Designing a nanobody against a RelE/ParE family toxin

The target was a type II toxin-antitoxin system RelE/ParE family toxin from Polaribacter.

Target sequence: MVTSISIVWSDKAKADLRYIHDRILDRTKSRNNAKNVKLDILHASKNIEFVEQYQVDEFLGKPFRRIIVRHFKLIYFVESKSSIIILEVFDSYRNPIEIRR

Starting nanobody, numbered sequentially along the chain: EVQLQASGGGLVQAGGSLRLSCAASRSISSFRLMGWYRQAPGKQRELVASINRKGKAYYPDSVKGRFAISRDNAENTVYLQMNSLKPEDTAVYYCNTIGSKGREFWGQGTQVTVSS

The predicted pose of the binder on its target:
Amino acid sequence: MVTSISIVWSDKAKADLRYIHDRILDRTKSRNNAKNVKLDILHASKNIEFVEQYQVDEFLGKPFRRIIVRHFKLIYFVESKSSIIILEVFDSYRNPIEIRR
Amino acid sequence: EVQLQASGGGLVQAGGSLRLSCAASRSISSFRLMGWYRQAPGKQRELVASINRKGKAYYPDSVKGRFAISRDNAENTVYLQMNSLKPEDTAVYYCNTIGSKGREFWGQGTQVTVSS
């Protein structure tokens, strides 16, 4: 029996994804490259089958977990056994969490 | 629209305590995650405490054991109790919430200054 996991993207995570797409497009001038990176990130979030499938984030600790996609990191919060919230997406060379002003 | 008002900051000597409050303009019972962040001059804003709908709290190692987050659904307020304060805790502190559809709301900051 397959159990569906509710996946909700926060406003920041959505904005992060747009920023990553736009940055790649600007730097590479390739619409396909920017699109493929965005899709890889989206697909990684959809491939979560169990809320504890990925490692606990080393900076934030439980219940925050991380997915590595290319050199990008998705941070998600485990809300329940069937629900997660994607909190942010960033380049692995950046600080783990960006604070909005 | 949800408005958040952070308050309770101030000047305190090292080793002292402060309690911050984050009052929401509407019920907080439906918010999925609430948190406190801080930002020192020249640094990026960082999470220092979060609390879920069931009242379970989470902290990074840098403040664990010294900070305690709590929520009062009846008063629509989230608190941050800060103990054993250090000069490196000096920052503007912000609260935020994440609602049922991932909408985020942020409060204005409250300044905490810890003197040596």
């Amino acid at each position: 029996m397959v159990t569906s996991i509710s996946i909700v993207w926060s406003d920041k995570a959505k904005a992060d994804l747009r920023y990553i797409h736009d940055r790649i497009l600007d730097r590479t001038k390739s619409r396909n490259n920017a699109k493929n990176v965005k899709l890889d990130i989206l697909h990684a979030s959809k491939n979560i089958e169990f809320v504890e499938q990925y490692q606990v984030d080393e900076f934030l600790g439980k219940p925050f977990r991380r997915i590595i996609v290319r050199h990008f990191k998705l941070i998600y919060f485990v809300e329940s056994k069937s629900s997660i919230i994607i909190l942010e997406v960033f380049d692995s060379y950046r600080n783990p969490i960006e604070i909005r002003r | 629209e949800v408005q958040l008002q952070a308050s309770g900051g101030g000047l305190v000597q090292a080793g002292g305590s402060l309690r911050l409050s984050c009052a929401a303009s509407r019920s907080i019972s439906s918010f999925r995650l609430m948190g406190w962040y801080r930002q020192a001059p020249g640094k990026q804003r960082e999470l220092v405490a979060s609390i879920n709908r069931k009242g379970k709290a989470y902290y990074p190692d840098s403040v664990k054991g010294r900070f305690a987050i709590s929520r009062d659904n009846a008063e629509n307020t989230v608190y941050l109790q800060m103990n054993s304060l250090k000069p490196e805790d000096t920052a503007v502190y912000y609260c935020n919430t994440i609602g049922s559809k991932g909408r985020e709301f942020w409060g204005q900051g409250t300044q905490v200054t810890v003197s040596s």

All structures and effects on binding were computed, not measured.

The first round made the replacement E104D in the nanobody's CDR3. The glutamate had rested against target S10 and formed hydrogen bonds with D11 and the backbone of K12. Predicted binding was greatly improved, and the variant became the current lead. The aspartate gave up S10 but kept those bonds, packed against D11 and added a hydrogen bond to its backbone. The shorter side chain probably fitted this stretch of backbone well enough to outweigh the nearby negative charge of D11.

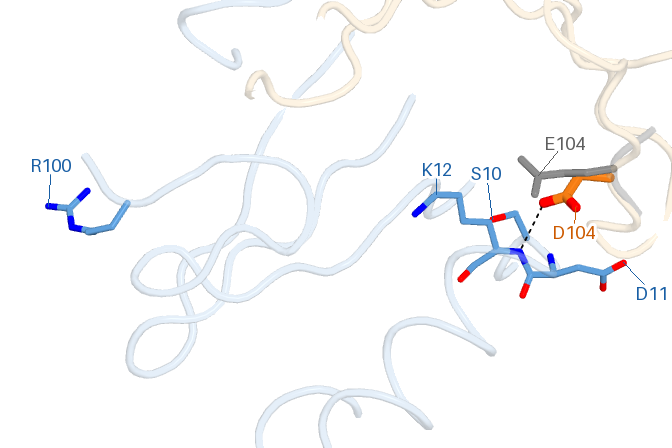
E104D beside target S10, D11, K12 and R100, with the old side chain gray, the new one orange and target residues blue. Each close-up shows one of several predicted models, with close polar atoms joined by dashes; only those that persist from model to model count as bonds in the text.

Round 2 tried Y58M in CDR2, where the tyrosine lay against target P63 and F77. The variant ranked far lower and was dropped. Methionine reached both residues and F64 as well, so lost contacts were not the explanation. A flat ring may suit this proline and aromatic surface better than a flexible chain.

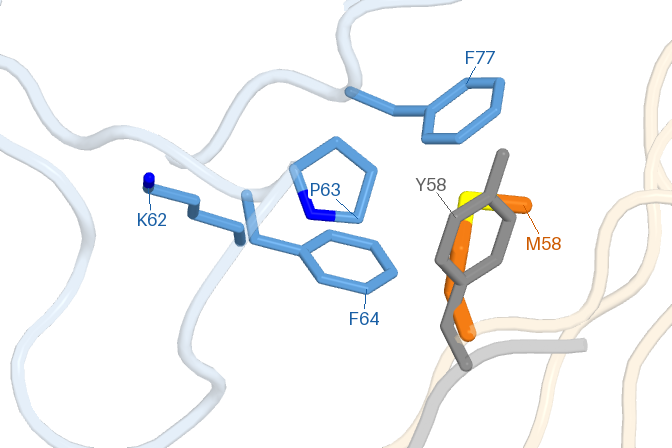
Y58M with target K62, P63, F64 and F77.

Round 3 combined L33P/S50G/R103G. In CDR1, L33 had packed against target F77 and L87; S50 in CDR2 grazed F64, and R103 in CDR3 formed a salt bridge with D11. The variant was predicted to bind much more weakly, and no reliable pose emerged. Less hydrophobic bulk, a missing charge or altered backbone flexibility could each have contributed.

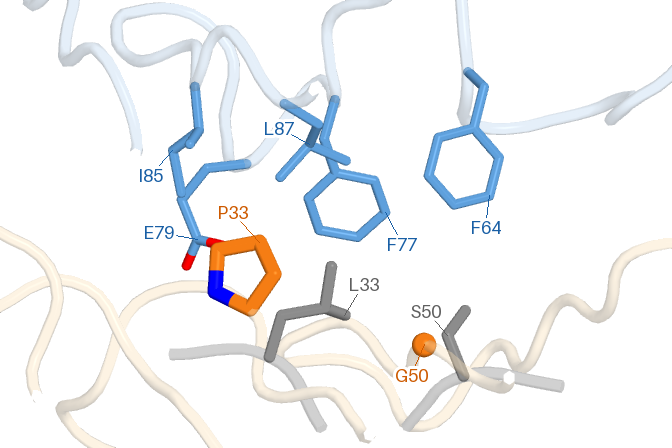
L33P and S50G near target F64, F77, E79, I85 and L87.

Round 4 changed CDR3 with K101Y/G102N/D104E. K101 had brushed target V8, W9 and K14, G102 shared a backbone hydrogen bond with D11, and D104 bonded to D11 and K12. The design ranked far lower and could not be placed with confidence. Restoring glutamate reversed the earlier gain, although its share of the loss could not be separated.

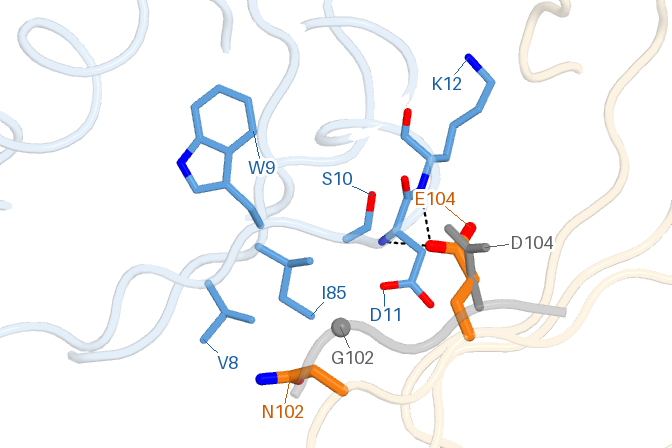
D104E and G102N alongside target V8, W9, S10, D11, K12 and I85.

R32Y/Y58K/Y59R followed in round 5. R32 in CDR1 had packed against target E79 and I85, with a salt bridge to E79 and a hydrogen bond to S83. Y58 lay on P63 and F77, while its neighbor Y59 only skimmed L60. Predicted binding was sharply reduced, and the pose was uncertain. Tyrosine cannot supply arginine's charge, and lysine probably suited the nonpolar patch poorly.

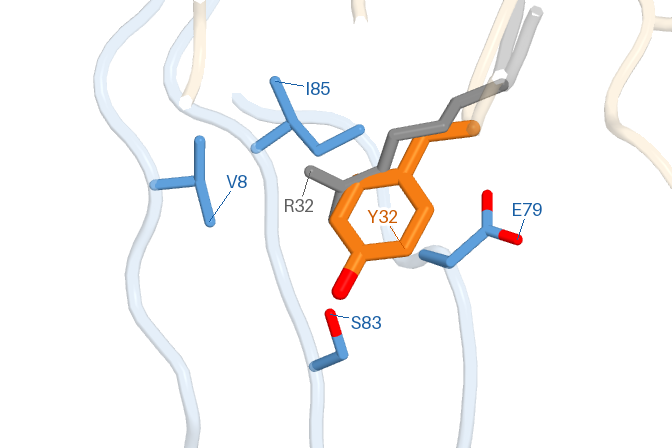
R32Y with target V8, E79, S83 and I85.

Round 6 tested R32H/L33V/Y59Q, altering the residues that met target E79, S83 and I85, covered F77 and L87, and grazed L60, respectively. These replacements were predicted to diminish binding greatly, and gave no dependable pose. Histidine is shorter than arginine and mostly neutral, and valine is shorter than leucine, so CDR1 may have fallen short of its partners.

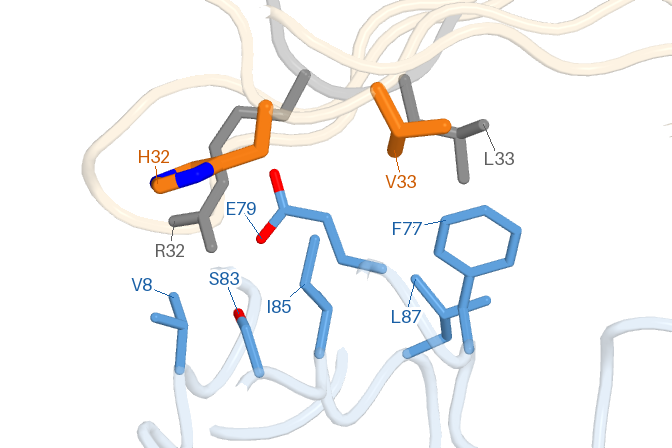
R32H and L33V near target V8, F77, E79, S83, I85 and L87.

Round 7 introduced S50T/R53Y/R103P. In CDR2, S50 and R53 had made glancing contact with target F64 and E79, while R103 paired with D11. The variant ranked far below the current lead, with its placement unresolved. Proline removed a positive charge and constrained the CDR3 backbone, a plausible but unisolated cause.

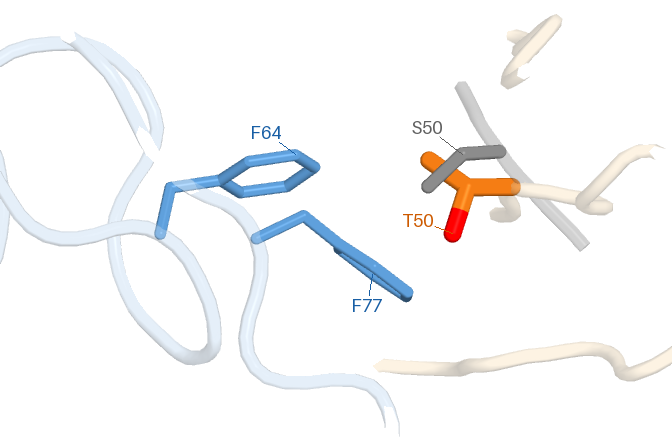
S50T beside target F64 and F77.

Round 8 made three conservative replacements, L33F/Y58F/D104N, at residues touching target F77 and L87, P63 and F77, and D11 and K12, respectively. Predicted binding fell steeply. F33 kept the leucine's partners, F58 exchanged F77 for F64, and N104 retained the hydrogen bonds while removing the like charge beside D11. The contacts did not explain the loss.

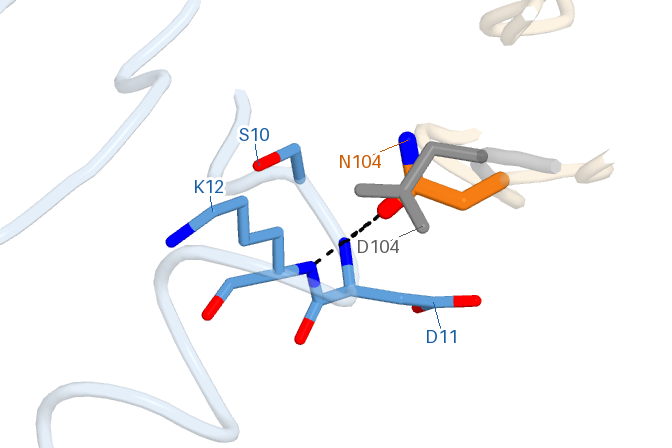
D104N with target S10, D11 and K12.

In round 9, R32H/R103K/D104W replaced the arginines paired with target E79 and D11 and the aspartate bonded to D11 and K12. The design was predicted to bind far more weakly, and no convincing pose was found. Lysine preserved the charge at 103, but that was not enough alongside a weakly basic histidine and a tryptophan that may have crowded the target backbone.

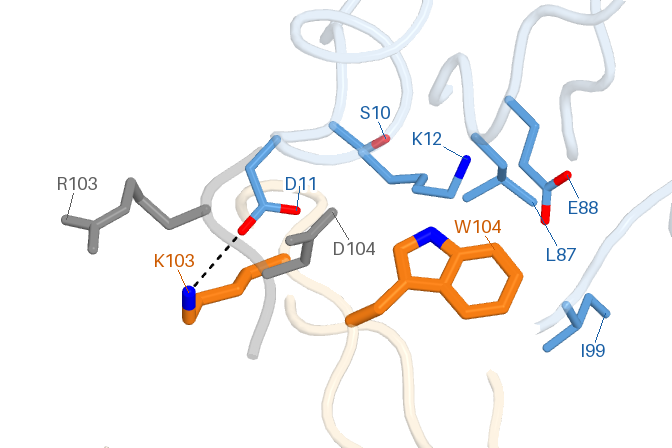
D104W and R103K near target S10, D11, K12, L87, E88 and I99.

Round 10 examined R32E/L33F/G102S. R32 had bridged to target E79, L33 lay on F77 and L87, and G102 bonded to the D11 backbone. The variant ranked much lower and adopted a different pose. F33 gained P63 and F64, but E32 touched only I85 and L87, and S102 had no stable contact. Reversing the charge facing E79 may have encouraged the move, and the added packing evidently did not compensate.

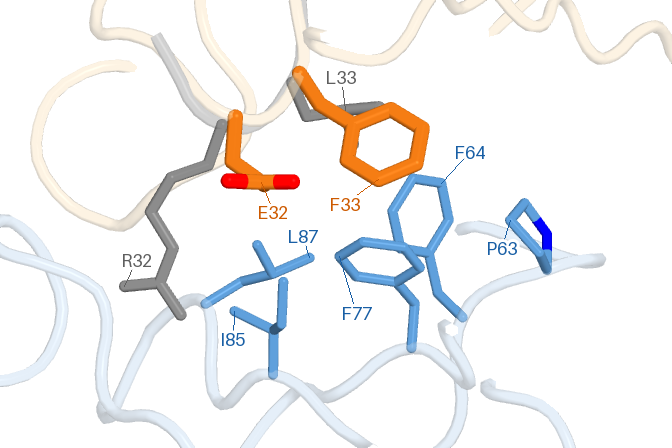
R32E and L33F with target P63, F64, F77, I85 and L87, the two designs superimposed.

Round 11 applied K101P/G102L/D104Y to the CDR3 residues that skimmed target V8, W9 and K14 and hydrogen-bonded to D11 and K12. Predicted binding was reduced, and the pose changed. P101 grazed D11, while L102 kept the backbone bond and packed on S10 and I85. Y104 moved to L87, E88, E98 and I99, hydrogen-bonding to E88. These contacts apparently could not replace the aspartate's hold on D11 and K12.

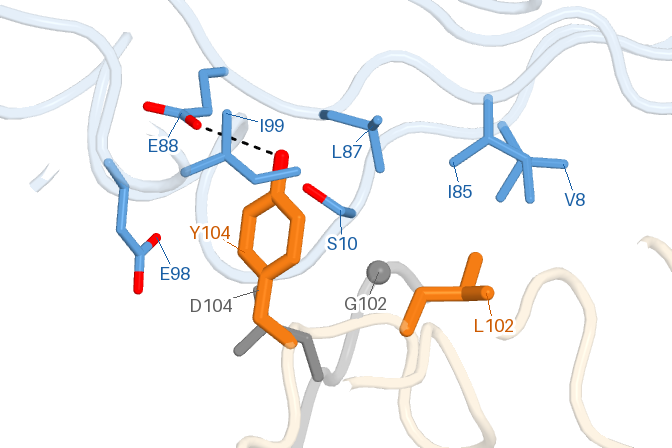
D104Y and G102L with target V8, S10, I85, L87, E88, E98 and I99, the two designs superimposed.

Round 12 tested Y58F alone, removing the hydroxyl from the ring on target P63 and F77. Predicted binding was essentially unchanged, and the current lead was retained. Phenylalanine kept P63 but lost F77. Taken with the methionine result, this suggested that a ring against P63 mattered more than the hydroxyl or the F77 contact.

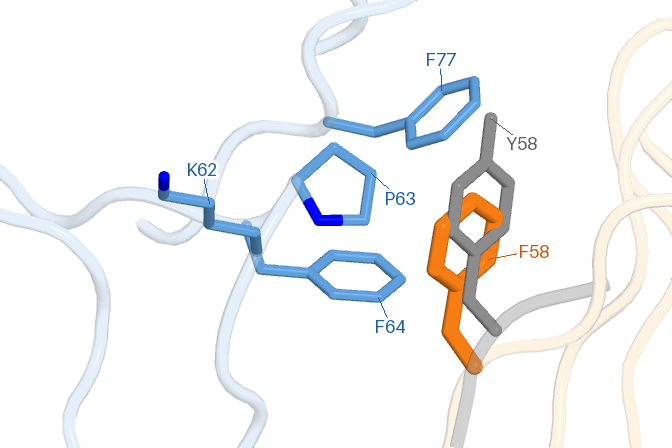
Y58F with target K62, P63, F64 and F77.

Round 13 brought together Y58M/I98Y/R103H. Y58 had covered target P63 and F77, I98 in CDR3 packed on I85, and R103 paired with D11. The design ranked far lower and lacked a trustworthy pose. Y58M had been costly by itself, and extra bulk at 98 or loss of charge at 103 may have added to the penalty.

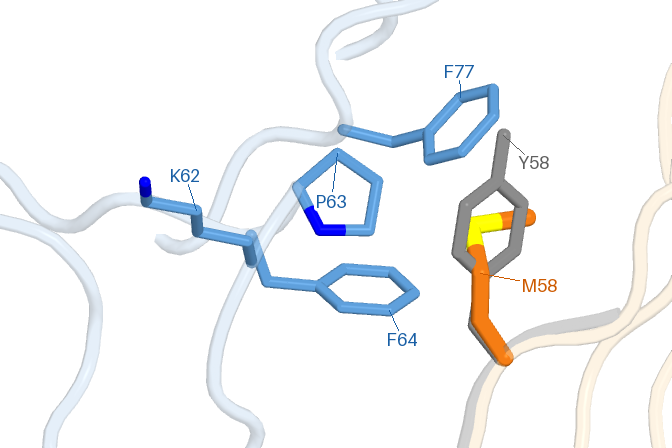
Y58M near target K62, P63, F64 and F77, the two designs superimposed.

Round 14 tried R32I/S50L/Y58R, at residues that had paired with target E79, brushed F64 and lain on P63 and F77. The combination was predicted to diminish binding severely, and the pose shifted. I32 met F77, L50 had no lasting contact, and R58 packed on L60 and bonded to its backbone. Binder L33, Y37 and Q44 gained contacts with target F64, K12 and D16, but binder L47, I98 and G102 lost theirs with F64, I85 and D11. Removing the salt bridge and the ring together probably let the nanobody slide.

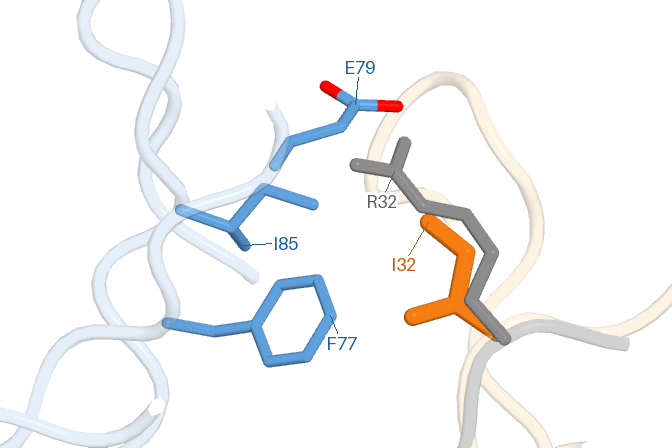
R32I with target F77, E79 and I85, the two designs superimposed.

Round 15 made S30T/A57G/Y59I in CDR1 and CDR2. Neither S30 nor A57 had touched the target consistently, and Y59 only grazed target L60. The variant was predicted to bind more tightly and became the current lead. T30 and G57 likewise made no persistent contact, and I59 still just brushed L60. The contacts offered no explanation, though an indirect effect on loop shape was possible.

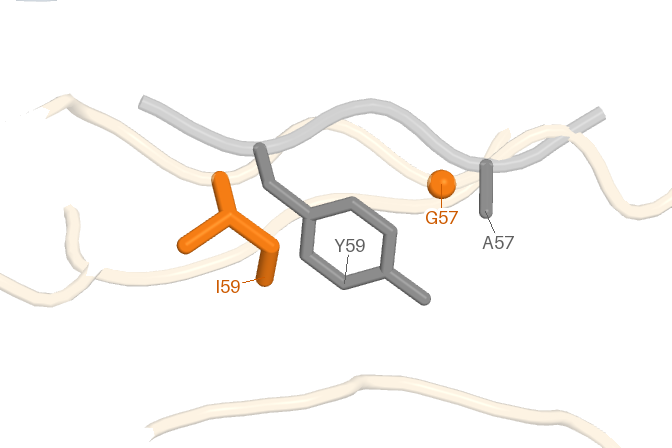
Y59I and A57G, with no target residue close enough to be drawn.

Round 16 placed three tyrosines through I59Y/G102Y/R103Y. I59 had skimmed target L60, and G102 and R103 held D11 by a backbone bond and a salt bridge. Predicted binding was greatly reduced, with no well-defined pose. Two large rings may have crowded CDR3 as its charge pairing was removed, and the reversion at 59 may also have counted.

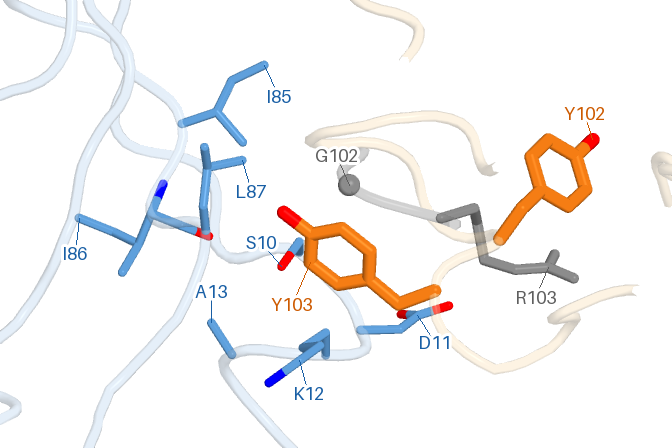
R103Y and G102Y near target S10, D11, K12, A13, I85, I86 and L87, the two designs superimposed.

Round 17 combined K56E/Y58F/K101E. K56 in CDR2 had no regular partner, Y58 now touched target P63, F64 and F77, and K101 lightly met V8, W9 and K14. The replacements were predicted to boost binding, and all three were carried forward. E56 remained out of contact, F58 kept only P63, and E101 brushed the same residues as the lysine. Since Y58F had been neutral earlier, the charge reversals were the likelier source, perhaps by easing repulsion from basic target residues such as K14.

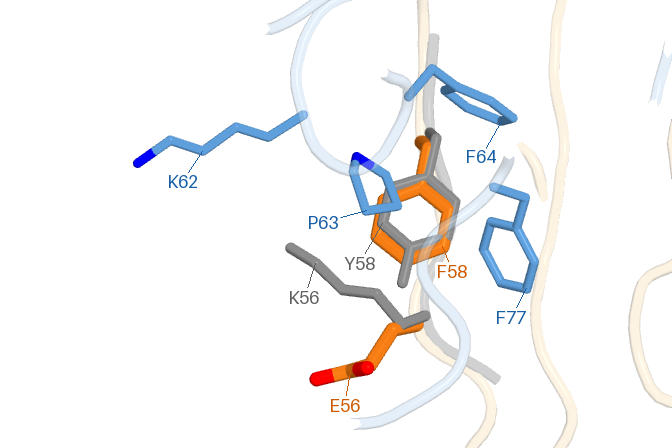
Y58F and K56E with target K62, P63, F64 and F77.

Round 18 tested I59A/E101Q/G102W. I59 had grazed target L60, E101 had brushed V8, W9 and K14, and G102 bonded to the D11 backbone. The variant ranked far lower. A59 still skimmed L60, Q101 lost steady contact, and W102 packed on V8 without the backbone bond. Tryptophan may have pushed the loop away from D11, though the other replacements could have contributed.

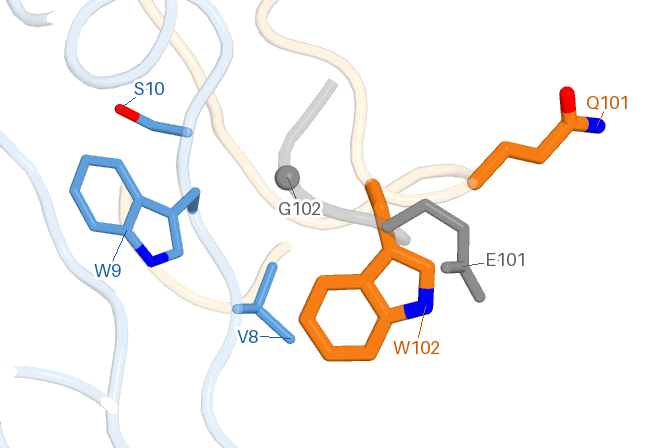
G102W and E101Q beside target V8, W9 and S10.

Round 19 made the single replacement I98F, where isoleucine had packed against target I85. The design was predicted to bind more weakly and was set aside. F98 met S10 and L87 instead, and binder D104 gained contact with S10, but G102 lost its backbone bond to D11. The larger ring probably displaced the neighboring part of CDR3.

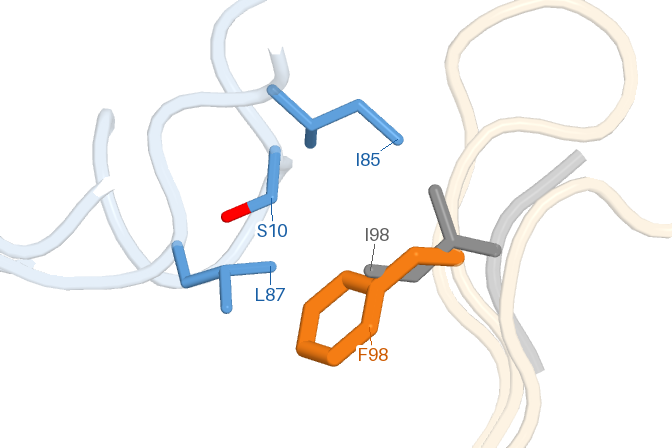
I98F with target S10, I85 and L87.

The best design came from round 17. It carried S30T/K56E/A57G/Y58F/Y59I/K101E/E104D, ranked far higher than the starting nanobody and had a confidently predicted interface.

Final sequence: EVQLQASGGGLVQAGGSLRLSCAASRSISTFRLMGWYRQAPGKQRELVASINRKGEGFIPDSVKGRFAISRDNAENTVYLQMNSLKPEDTAVYYCNTIGSEGRDFWGQGTQVTVSS

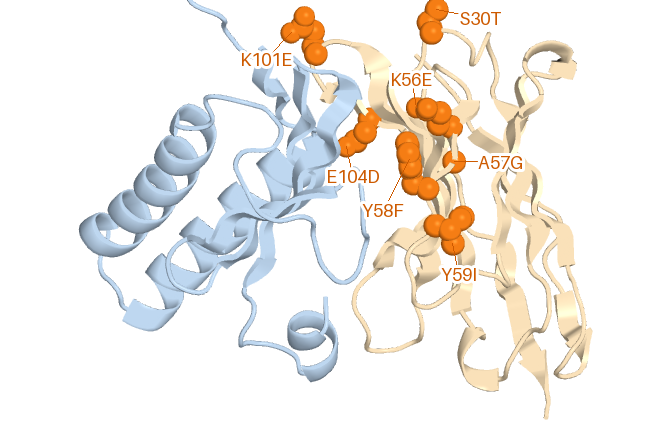
The final complex, with the target pale blue, the nanobody pale orange and side chains that differ from the start as orange spheres.

Against this target, the predictions favor a close polar fit around target D11 and K12. The binder supplies it with glycine at 102, arginine at 103 and a short aspartate at 104, the only replacement shown to help on its own. Binder R32 provides a second charged anchor at target E79 and also bonds to S83.

The nonpolar surface is best met by moderate aliphatic side chains, with binder L33 on target F77 and L87 and binder I98 on I85, and by tyrosine or phenylalanine at 58 against target P63. The framework completes the interface: binder L47 packs on target L60 and F64, P60 on L60 and W106 on K12, while E46 pairs with target R101. Glutamates at the peripheral positions 56 and 101 were favored as part of a group, as were T30, G57 and I59.

The predictions argue against methionine at 58 and phenylalanine at 98. Every variant that replaced binder R32, L33, G102 or R103 also ranked lower, although always with other changes present. Added bulk and new contacts were generally a poor trade when they disturbed the hydrogen bonds to target D11 or the salt bridge to E79.